The target is the damage-inducible protein DinB from the Bacteroidota/Chlorobiota group.

Target sequence: MEKQLFIASRVREVLLNGHWIANTNYQEQLADISWEQAILKINNLNTIATLTYHINYYLKGLLAAFETGKLEINDKYSFDLPEITSKTDWDELRHDFIRNAERFADKIEQFDTEIFSQPFFDEKYGSYLRNMEGVIEHSYYHLGQIVLIKKIITQ

Starting minibinder sequence: GKEDFSDMSAKELVKFISELLGFNFTNKRILLLLNKKEAKEKFGSYSNQELMNKAVEAKKKYDSGELDTIEAGSIAKKIAYEIVKRQ

Co-folded model of the target and the binder:
């Protein structure tokens, strides 16, 4: 299997449809969360809405970089969730996340396989392969946080 | 003039597209990040002049908000790819 197909399938597994690694994925975990649950603050933990925004920030930022050739992601803004005050606000974020997850996987599937050994915009960031693996790993890291928070708030 | 692109090299055309939209397609690695069949289907039948006219149209839609950054980038990148591929 070519790298772009393999990496795209791993992205889909964590974000959309997989059960092998984590027994779940983002789409499944977010599907039945109400907006009140999404913003529910447990001690000093990030809320489910904040974590959804955080991953979506990188999905959108990377999509823009792939299409424009300019990497403009800045980590300090990655938790800057706009206030959610309604079901509509949460539905829009959740649907934007799922749409971007689909677009991100579809975009990677389109990559020429030789890109994965190339520098990711700047040599200091390592290869495309390392960064795509990083997206997958980072997504699993926060999926674990979401699953745990969800268990706490639905007891 | 601005709308006459017939004397420009592929490199000059790609640089023009990049500067027009505020993007960066001069790094050839960026052109590895697209569906080549889709680019050919959508843009392969156009002359370079027609492609540049479409890039200018995309800029107008981007400025008006009709296209967001990802949409404008996707169109412009496919145009740039087709121009480079013909060389």
């Amino acid at each position: 299997m070519e790298k772009q197909l393999f990496i795209a399938s791993r992205v889909r597994e964590v974000l959309l449809n997989g059960h092998w690694i984590a027994n779940t994925n983002y789409q499944e975990q977010l599907a039945d969360i109400s907006w009140e649950q999404a913003i529910l603050k447990i001690n000093n933990l990030n809320t489910i809405a904040t974590l959804t925004y955080h991953i979506n920030y990188y999905l959108k930022g990377l999509l823009a970089a792939f299409e424009t050739g300019k990497l403009e992601i800045n980590d300090k803004y990655s938790f800057d969730l706009p206030e959610i005050t309604s079901k509509t606000d949460w539905d829009e974020l959740r649907h934007d996340f799922i749409r971007n997850a689909e677009r991100f996987a579809d975009k990677i599937e389109q990559f020429d396989t030789e890109i994965f050994s190339q520098p990711f915009f700047d040599e200091k960031y390592g290869s495309y392969l390392r960064n795509m693996e990083g997206v997958i790993e980072h997504s699993y890291y926060h999926l674990g946080q979401i699953v745990l928070i969800k268990k706490i708030i639905t007891q | 003039g601005k709308e006459d692109f017939s004397d420009m090299s592929a490199k000059e055309l790609v640089k023009f597209i990049s500067e027009l939209l505020g993007f960066n397609f001069t790094n050839k690695r960026i052109l590895l990040l697209l569906n080549k069949k889709e680019a050919k289907e959508k843009f392969g039948s156009y002359s370079n002049q027609e492609l540049m006219n479409k890039a200018v149209e995309a800029k107008k839609k981007y400025d008006s908000g009709e296209l967001d950054t990802i949409e404008a980038g996707s169109i412009a990148k496919k145009i740039a790819y087709e121009i480079v591929k013909r060389q």

Every structure and binding outcome here comes from prediction, and none has been measured.

Problem: True or false: S74→A, in the binder's helix 5, strengthens predicted binding to the target.

Solution: False; predicted binding gets much weaker. S74 only grazes the target's E67, yet with alanine the model finds no convincing complex. The hydroxyl may matter, but so light a contact does not explain the loss. The starting design remains the current lead.

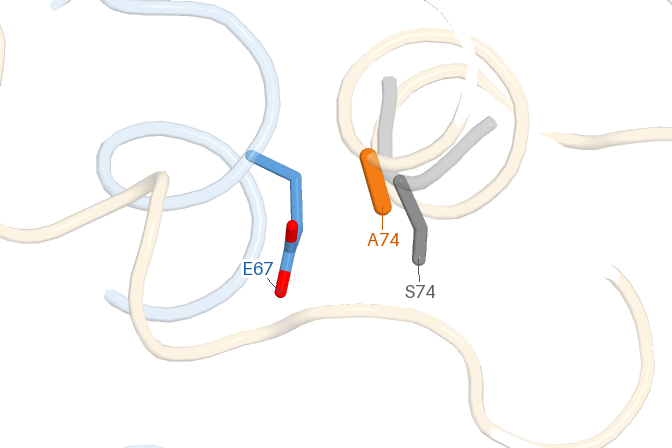
S74→A beside the target's E67, with the variant laid onto the earlier pose (old side chain gray, new one orange, target residues blue). Here and below, any dashes link polar atoms that lie close in one sampled model; the description keeps to bonds found in a majority of the models.

Problem: Is it true that G22→Y, in a binder loop, would leave predicted binding unaffected?

Solution: No, it would drop sharply. G22 makes a backbone hydrogen bond to the target's K70, while the tyrosine variant has no reliable placement. Glycine allows backbone angles that other residues resist, and this loop may need that freedom. The change is discarded.

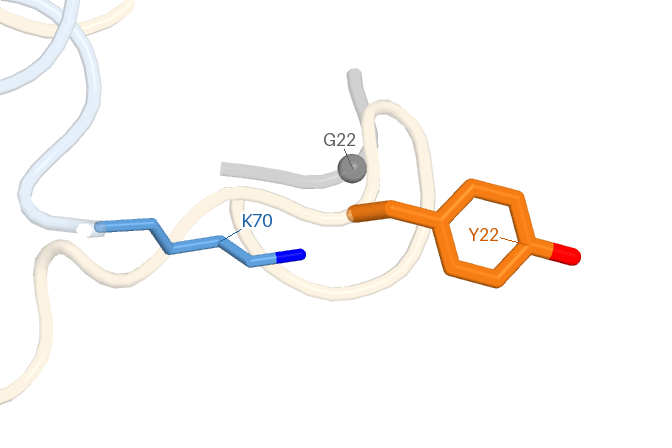
G22→Y with the target's K70.

Problem: Does F23→S + I70→L confer improved recognition of the target in the model?

Solution: No, predicted recognition worsens greatly. The binder's loop residue F23 rests on the target's T68, and I70 in helix 5 lies against the target's L63, A64 and R103. Serine removes a nonpolar ring, leucine shifts a branch point, and no dependable complex emerges. Either could be responsible, and neither is kept.

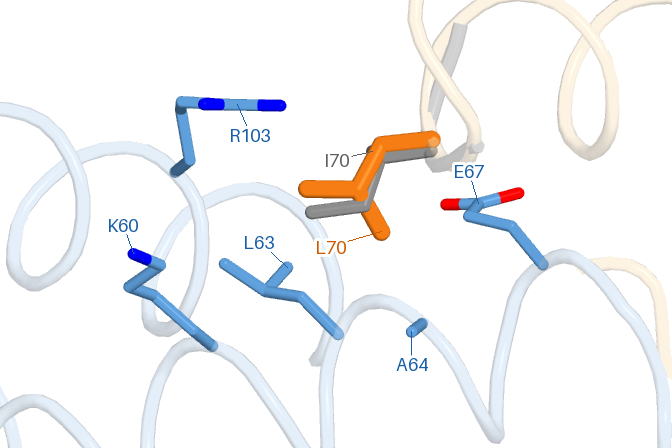
I70→L, laid onto the earlier pose, with the target's K60, L63, A64, E67 and R103.

Problem: True or false: R29→Q, in the binder's helix 2, strengthens modelled binding.

Solution: False; modelled binding is far weaker. Arginine lies along the target's I115, Q118 and P119, whereas glutamine merely brushes G69, F121 and Y128. The binder's K28 picks up the target's Q118, but I30 loses the target's G69 and F121, and L33 loses F66. The shorter, neutral side chain seems unable to seat this helix, so R29 stays.

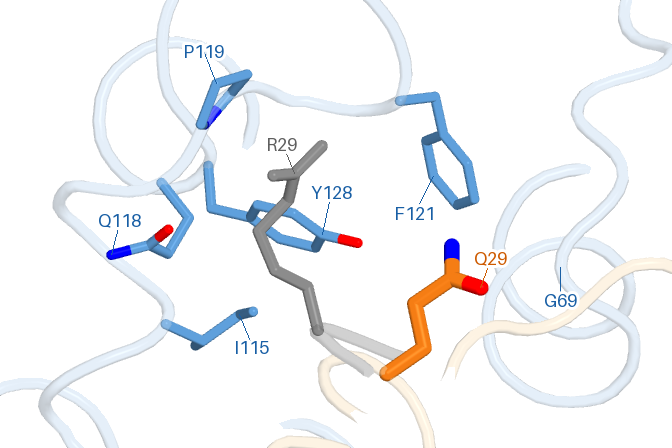
R29→Q among the target's G69, I115, Q118, P119, F121 and Y128.

Problem: Is it true that the loop change F23→M would leave predicted binding unaffected?

Solution: No, it would rise. Methionine leans on the target's T68 just as phenylalanine does, and the binder's I30 loses touch with the target's F121, so the contacts do not account for the gain. A flexible nonpolar chain may simply fit here more comfortably than a rigid ring. This variant becomes the current lead.

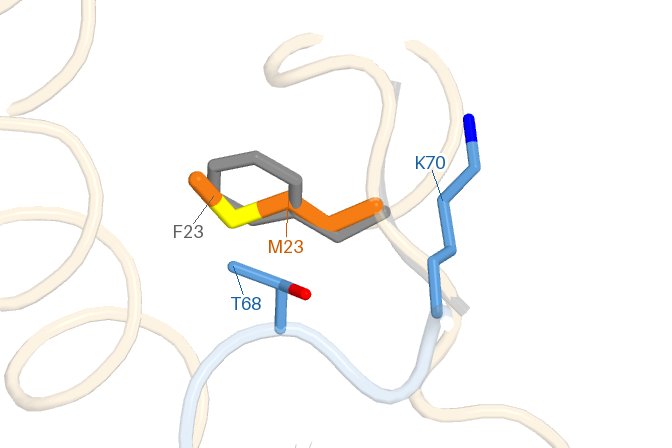
F23→M near the target's T68 and K70.

Problem: Does F25→M + L33→M, both in binder loops, improve predicted recognition of the target?

Solution: No, predicted recognition is much worse. F25 presses on the target's T68, which M25 hardly reaches. M33 keeps leucine's hydrophobic partners on the target: F66, F111, I115 and Y128. Hydrogen bonds form to the target's Q118 and Q110, but the binder's R29 leaves Q118 and P119, and its I30 leaves F66. Losing the ring at position 25 is a plausible cause, though this step cannot separate the changes. Both are dropped.

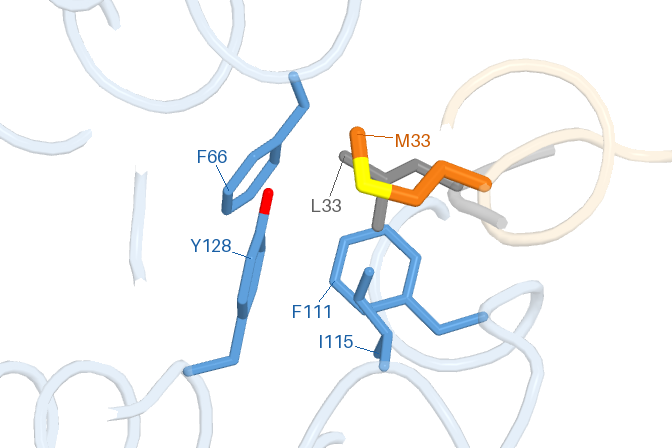
L33→M with the target's F66, F111, I115 and Y128.

Problem: True or false: L32→I + D68→L strengthens predicted binding.

Solution: False; predicted binding weakens greatly. In the binder's helix 2, L32 nestles against the target's D112 and I115 and shares a backbone hydrogen bond with D112. I32 holds no lasting contact. The binder's loop residue 68, previously without a steady partner, now meets the target's E92, L93 and D96 in a different pose. Isoleucine may strain the helix, or the new leucine may favor another surface. The current lead stands.

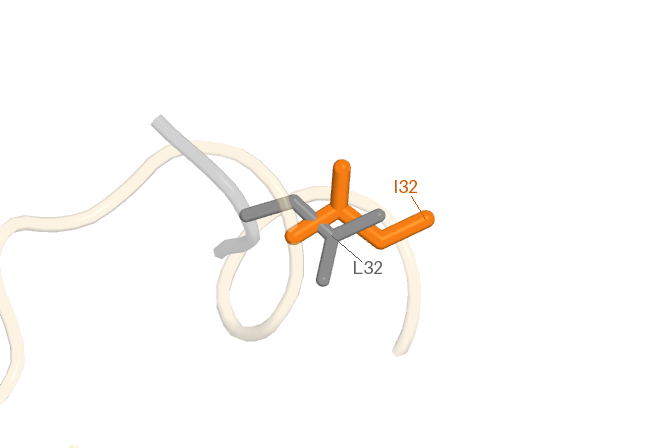
L32→I, with the old binder laid onto the new pose and no target residue close enough to draw.

Problem: Is it true that N24→Y + N35→H would leave modelled binding unaffected?

Solution: No, it would fall steeply. Both are binder loop residues: N24 pairs backbone to backbone with the target's T68, and N35 rests on the target's Q110. With rings at both positions, the model cannot place the binder with confidence. The bulk may disturb either loop, and both asparagines stay.

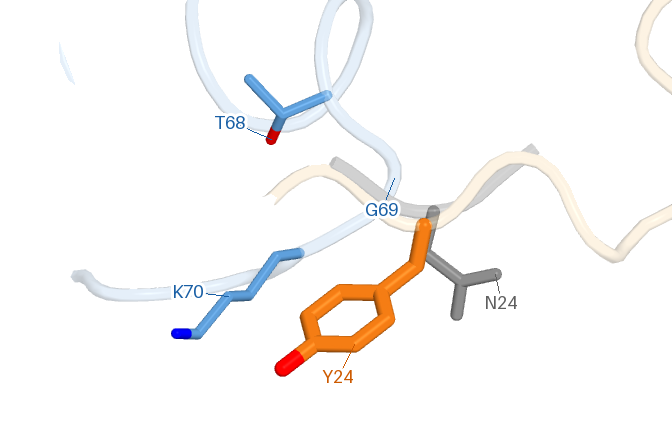
N24→Y beside the target's T68, G69 and K70.

Problem: Does the loop change N35→D confer improved recognition in the prediction?

Solution: No, predicted recognition worsens. Aspartate keeps asparagine's contact with the target's Q110 and adds a backbone hydrogen bond to it, while the binder's I30 trades the target's F66 for F121. These contacts offer no clear explanation, though a negative charge may be unwelcome near the target's acidic D112. The change is set aside.

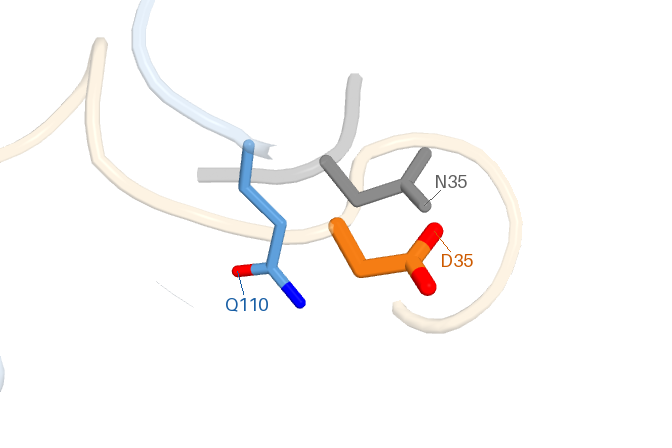
N35→D with the target's Q110.

Problem: True or false: R29→L, in helix 2, strengthens computed binding.

Solution: False; computed binding is much weaker. In the current lead, arginine touches the target's Q118 and P119. Leucine touches I115 and Q118 but misses P119, and the binder's I30 comes off the target's F66. Since polar glutamine and nonpolar leucine both fall short, the position probably needs arginine's reach, its charge or both. R29 is retained.

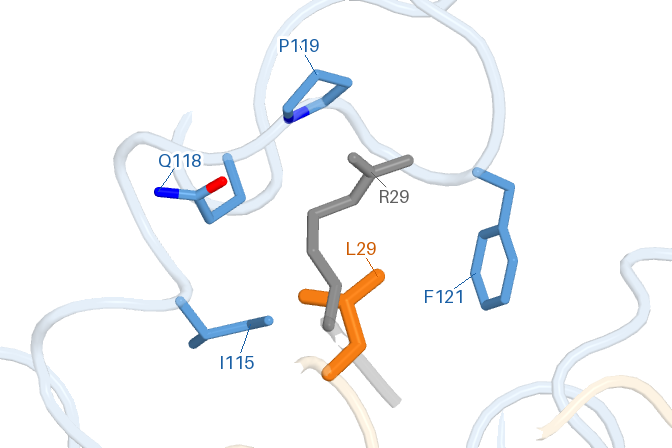
R29→L with the target's I115, Q118, P119 and F121.

Problem: Is it true that L32→N, in helix 2, would leave predicted binding unaffected?

Solution: No, it would drop a long way. Asparagine still meets the target's I115 but gives up both the packing and the backbone hydrogen bond with D112. The binder's R29 loses the target's P119 and I30 loses F66, while S74 gains a backbone hydrogen bond to E67. That D112 bond also vanishes in the I32 variant, suggesting that leucine's shape helps position the backbone. L32 stays.

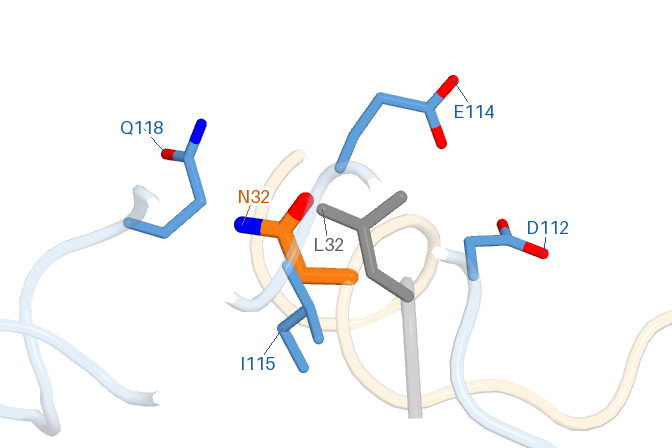
L32→N near the target's D112, E114, I115 and Q118.

Problem: Does I30→T + L33→Y improve modelled recognition of the target?

Solution: No, modelled recognition is far poorer. I30 in helix 2 covers the target's F66 and G69, but the smaller, polar threonine keeps only G69. Y33 retains leucine's partners and adds a hydrogen bond to the target's Y128, while the binder's L32 stops packing against D112. Threonine may leave a gap, or tyrosine may crowd the hydrophobic patch. Neither is carried forward.

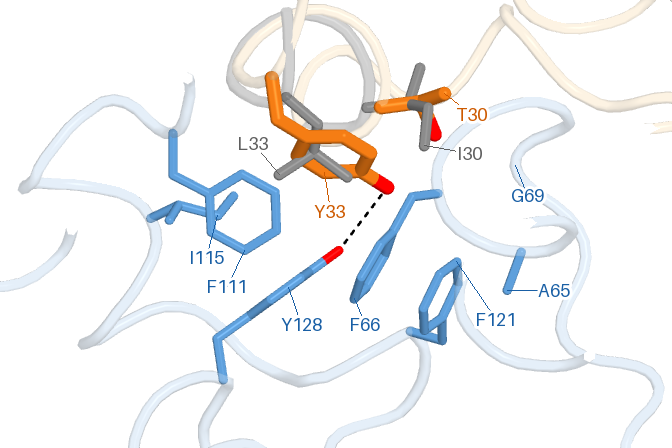
I30→T + L33→Y with target residues including F66, G69, F111, I115 and Y128.

Problem: True or false: F25→M + I30→V strengthens predicted binding.

Solution: False; predicted binding falls heavily. The binder's F25 sits on the target's T68 and its I30 on F66 and G69, but with both trimmed no credible complex forms. F25→M now appears in two much weaker variants, which casts suspicion on it without isolating it. The current lead is unchanged.

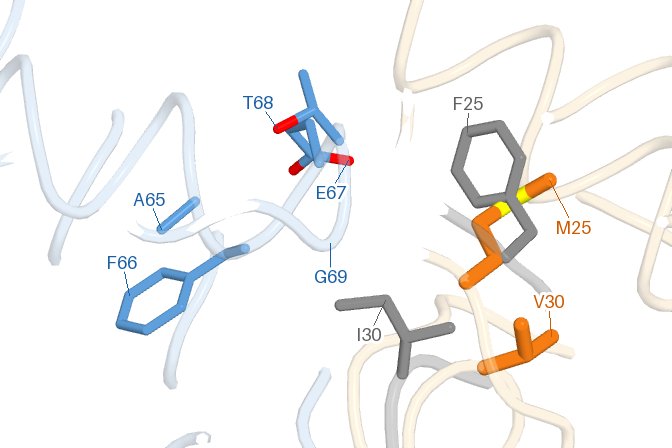
F25→M + I30→V, laid onto the earlier pose, with the target's A65, F66, E67, T68 and G69.

Problem: Is it true that T69→V + A80→V, both in helix 5, would leave computed binding unaffected?

Solution: No, it would rise. The binder's T69 skims the target's T68, and V69 lightly touches A64 as well. Position 80 has no steady target contact with either side chain, and the binder's R29 regains the target's I115. A methyl in place of a hydroxyl may suit the small nonpolar A64, or V80 may firm up the binder's fold. Neither earns separate credit, and both enter the current lead.

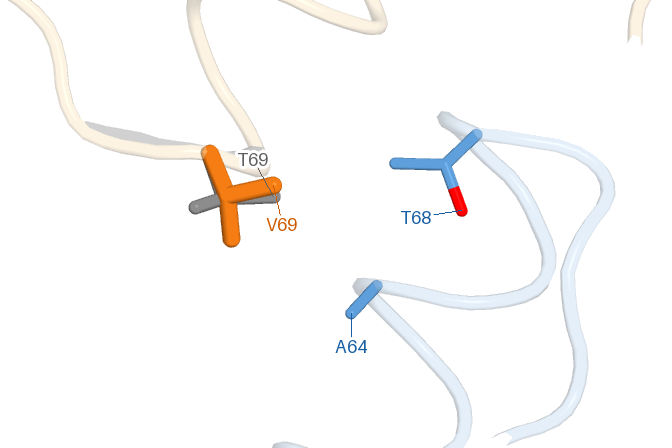
T69→V with the target's A64 and T68.

Problem: Does K28→P + L33→M confer improved recognition in the model?

Solution: Yes, predicted recognition improves. Binder position 28 makes no steady target contact before or after, but proline near the start of helix 2 may stiffen it. M33 preserves leucine's packing on the target's F66, F111, I115 and Y128 and its backbone hydrogen bond to K107. The binder's I30 shifts from the target's G69 to T68, and R29 stops packing on P119. Methionine is evidently tolerated at 33 in this setting, though the contacts do not reveal which change helps. Both are kept.

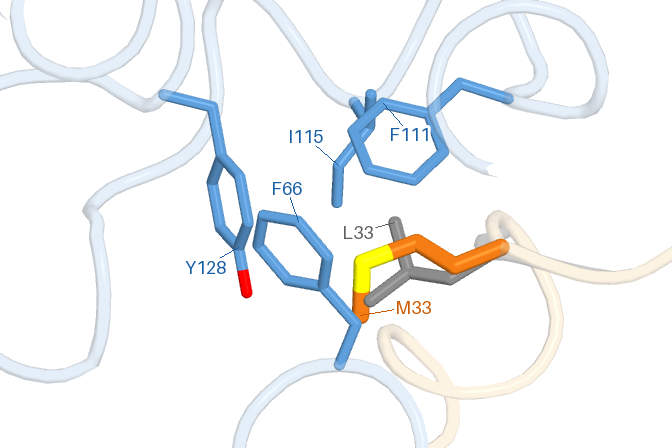
L33→M against the target's F66, F111, I115 and Y128.

The best design carries F23→M + K28→P + L33→M + T69→V + A80→V and is predicted to bind far better than the start.

Final sequence: GKEDFSDMSAKELVKFISELLGMNFTNPRILLMLNKKEAKEKFGSYSNQELMNKAVEAKKKYDSGELDVIEAGSIAKKIVYEIVKRQ

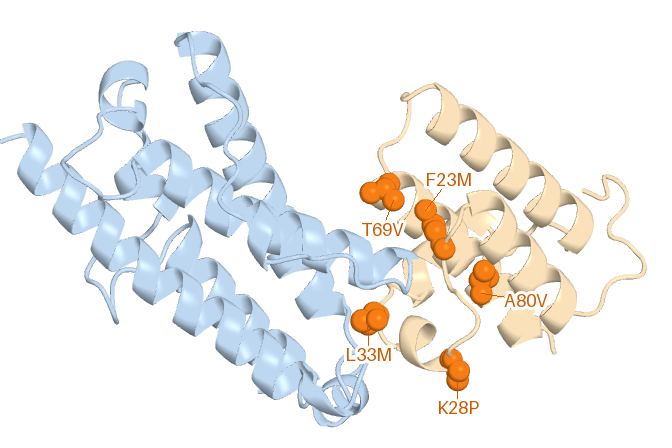
The whole final complex, with the target pale blue, the binder pale orange and side chains that differ from the start as orange spheres.

For this target, the predictions favor a flexible hydrophobic side chain at binder position 33, methionine or leucine, against the target's F66, F111, I115 and Y128. Beside it, they favor leucine at 32 for the backbone bond to the target's D112, neutral asparagine at 35 on Q110, and arginine at 29, which spans I115, Q118 and Y128 and hydrogen-bonds to the P119 backbone.

Around the target's T68 and K70, they favor backbone hydrogen bonds from the binder's G22 and N24, with nonpolar packing from M23, F25 and I30. In helix 5, the binder's I70 covers the target's L63, A64 and R103, and S74 meets E67. Salt bridges complete the modelled interface, joining the binder's D68, E71 and K77 to the target's R103, R99 and E67, respectively.

The predictions disfavor bulk at binder position 22, shorter neutral residues at 29, asparagine at 32, aspartate at 35 and alanine at 74. Less certainly, because these changes come only in pairs, they discourage shrinking 25 or 30 and placing rings at 24 or 33.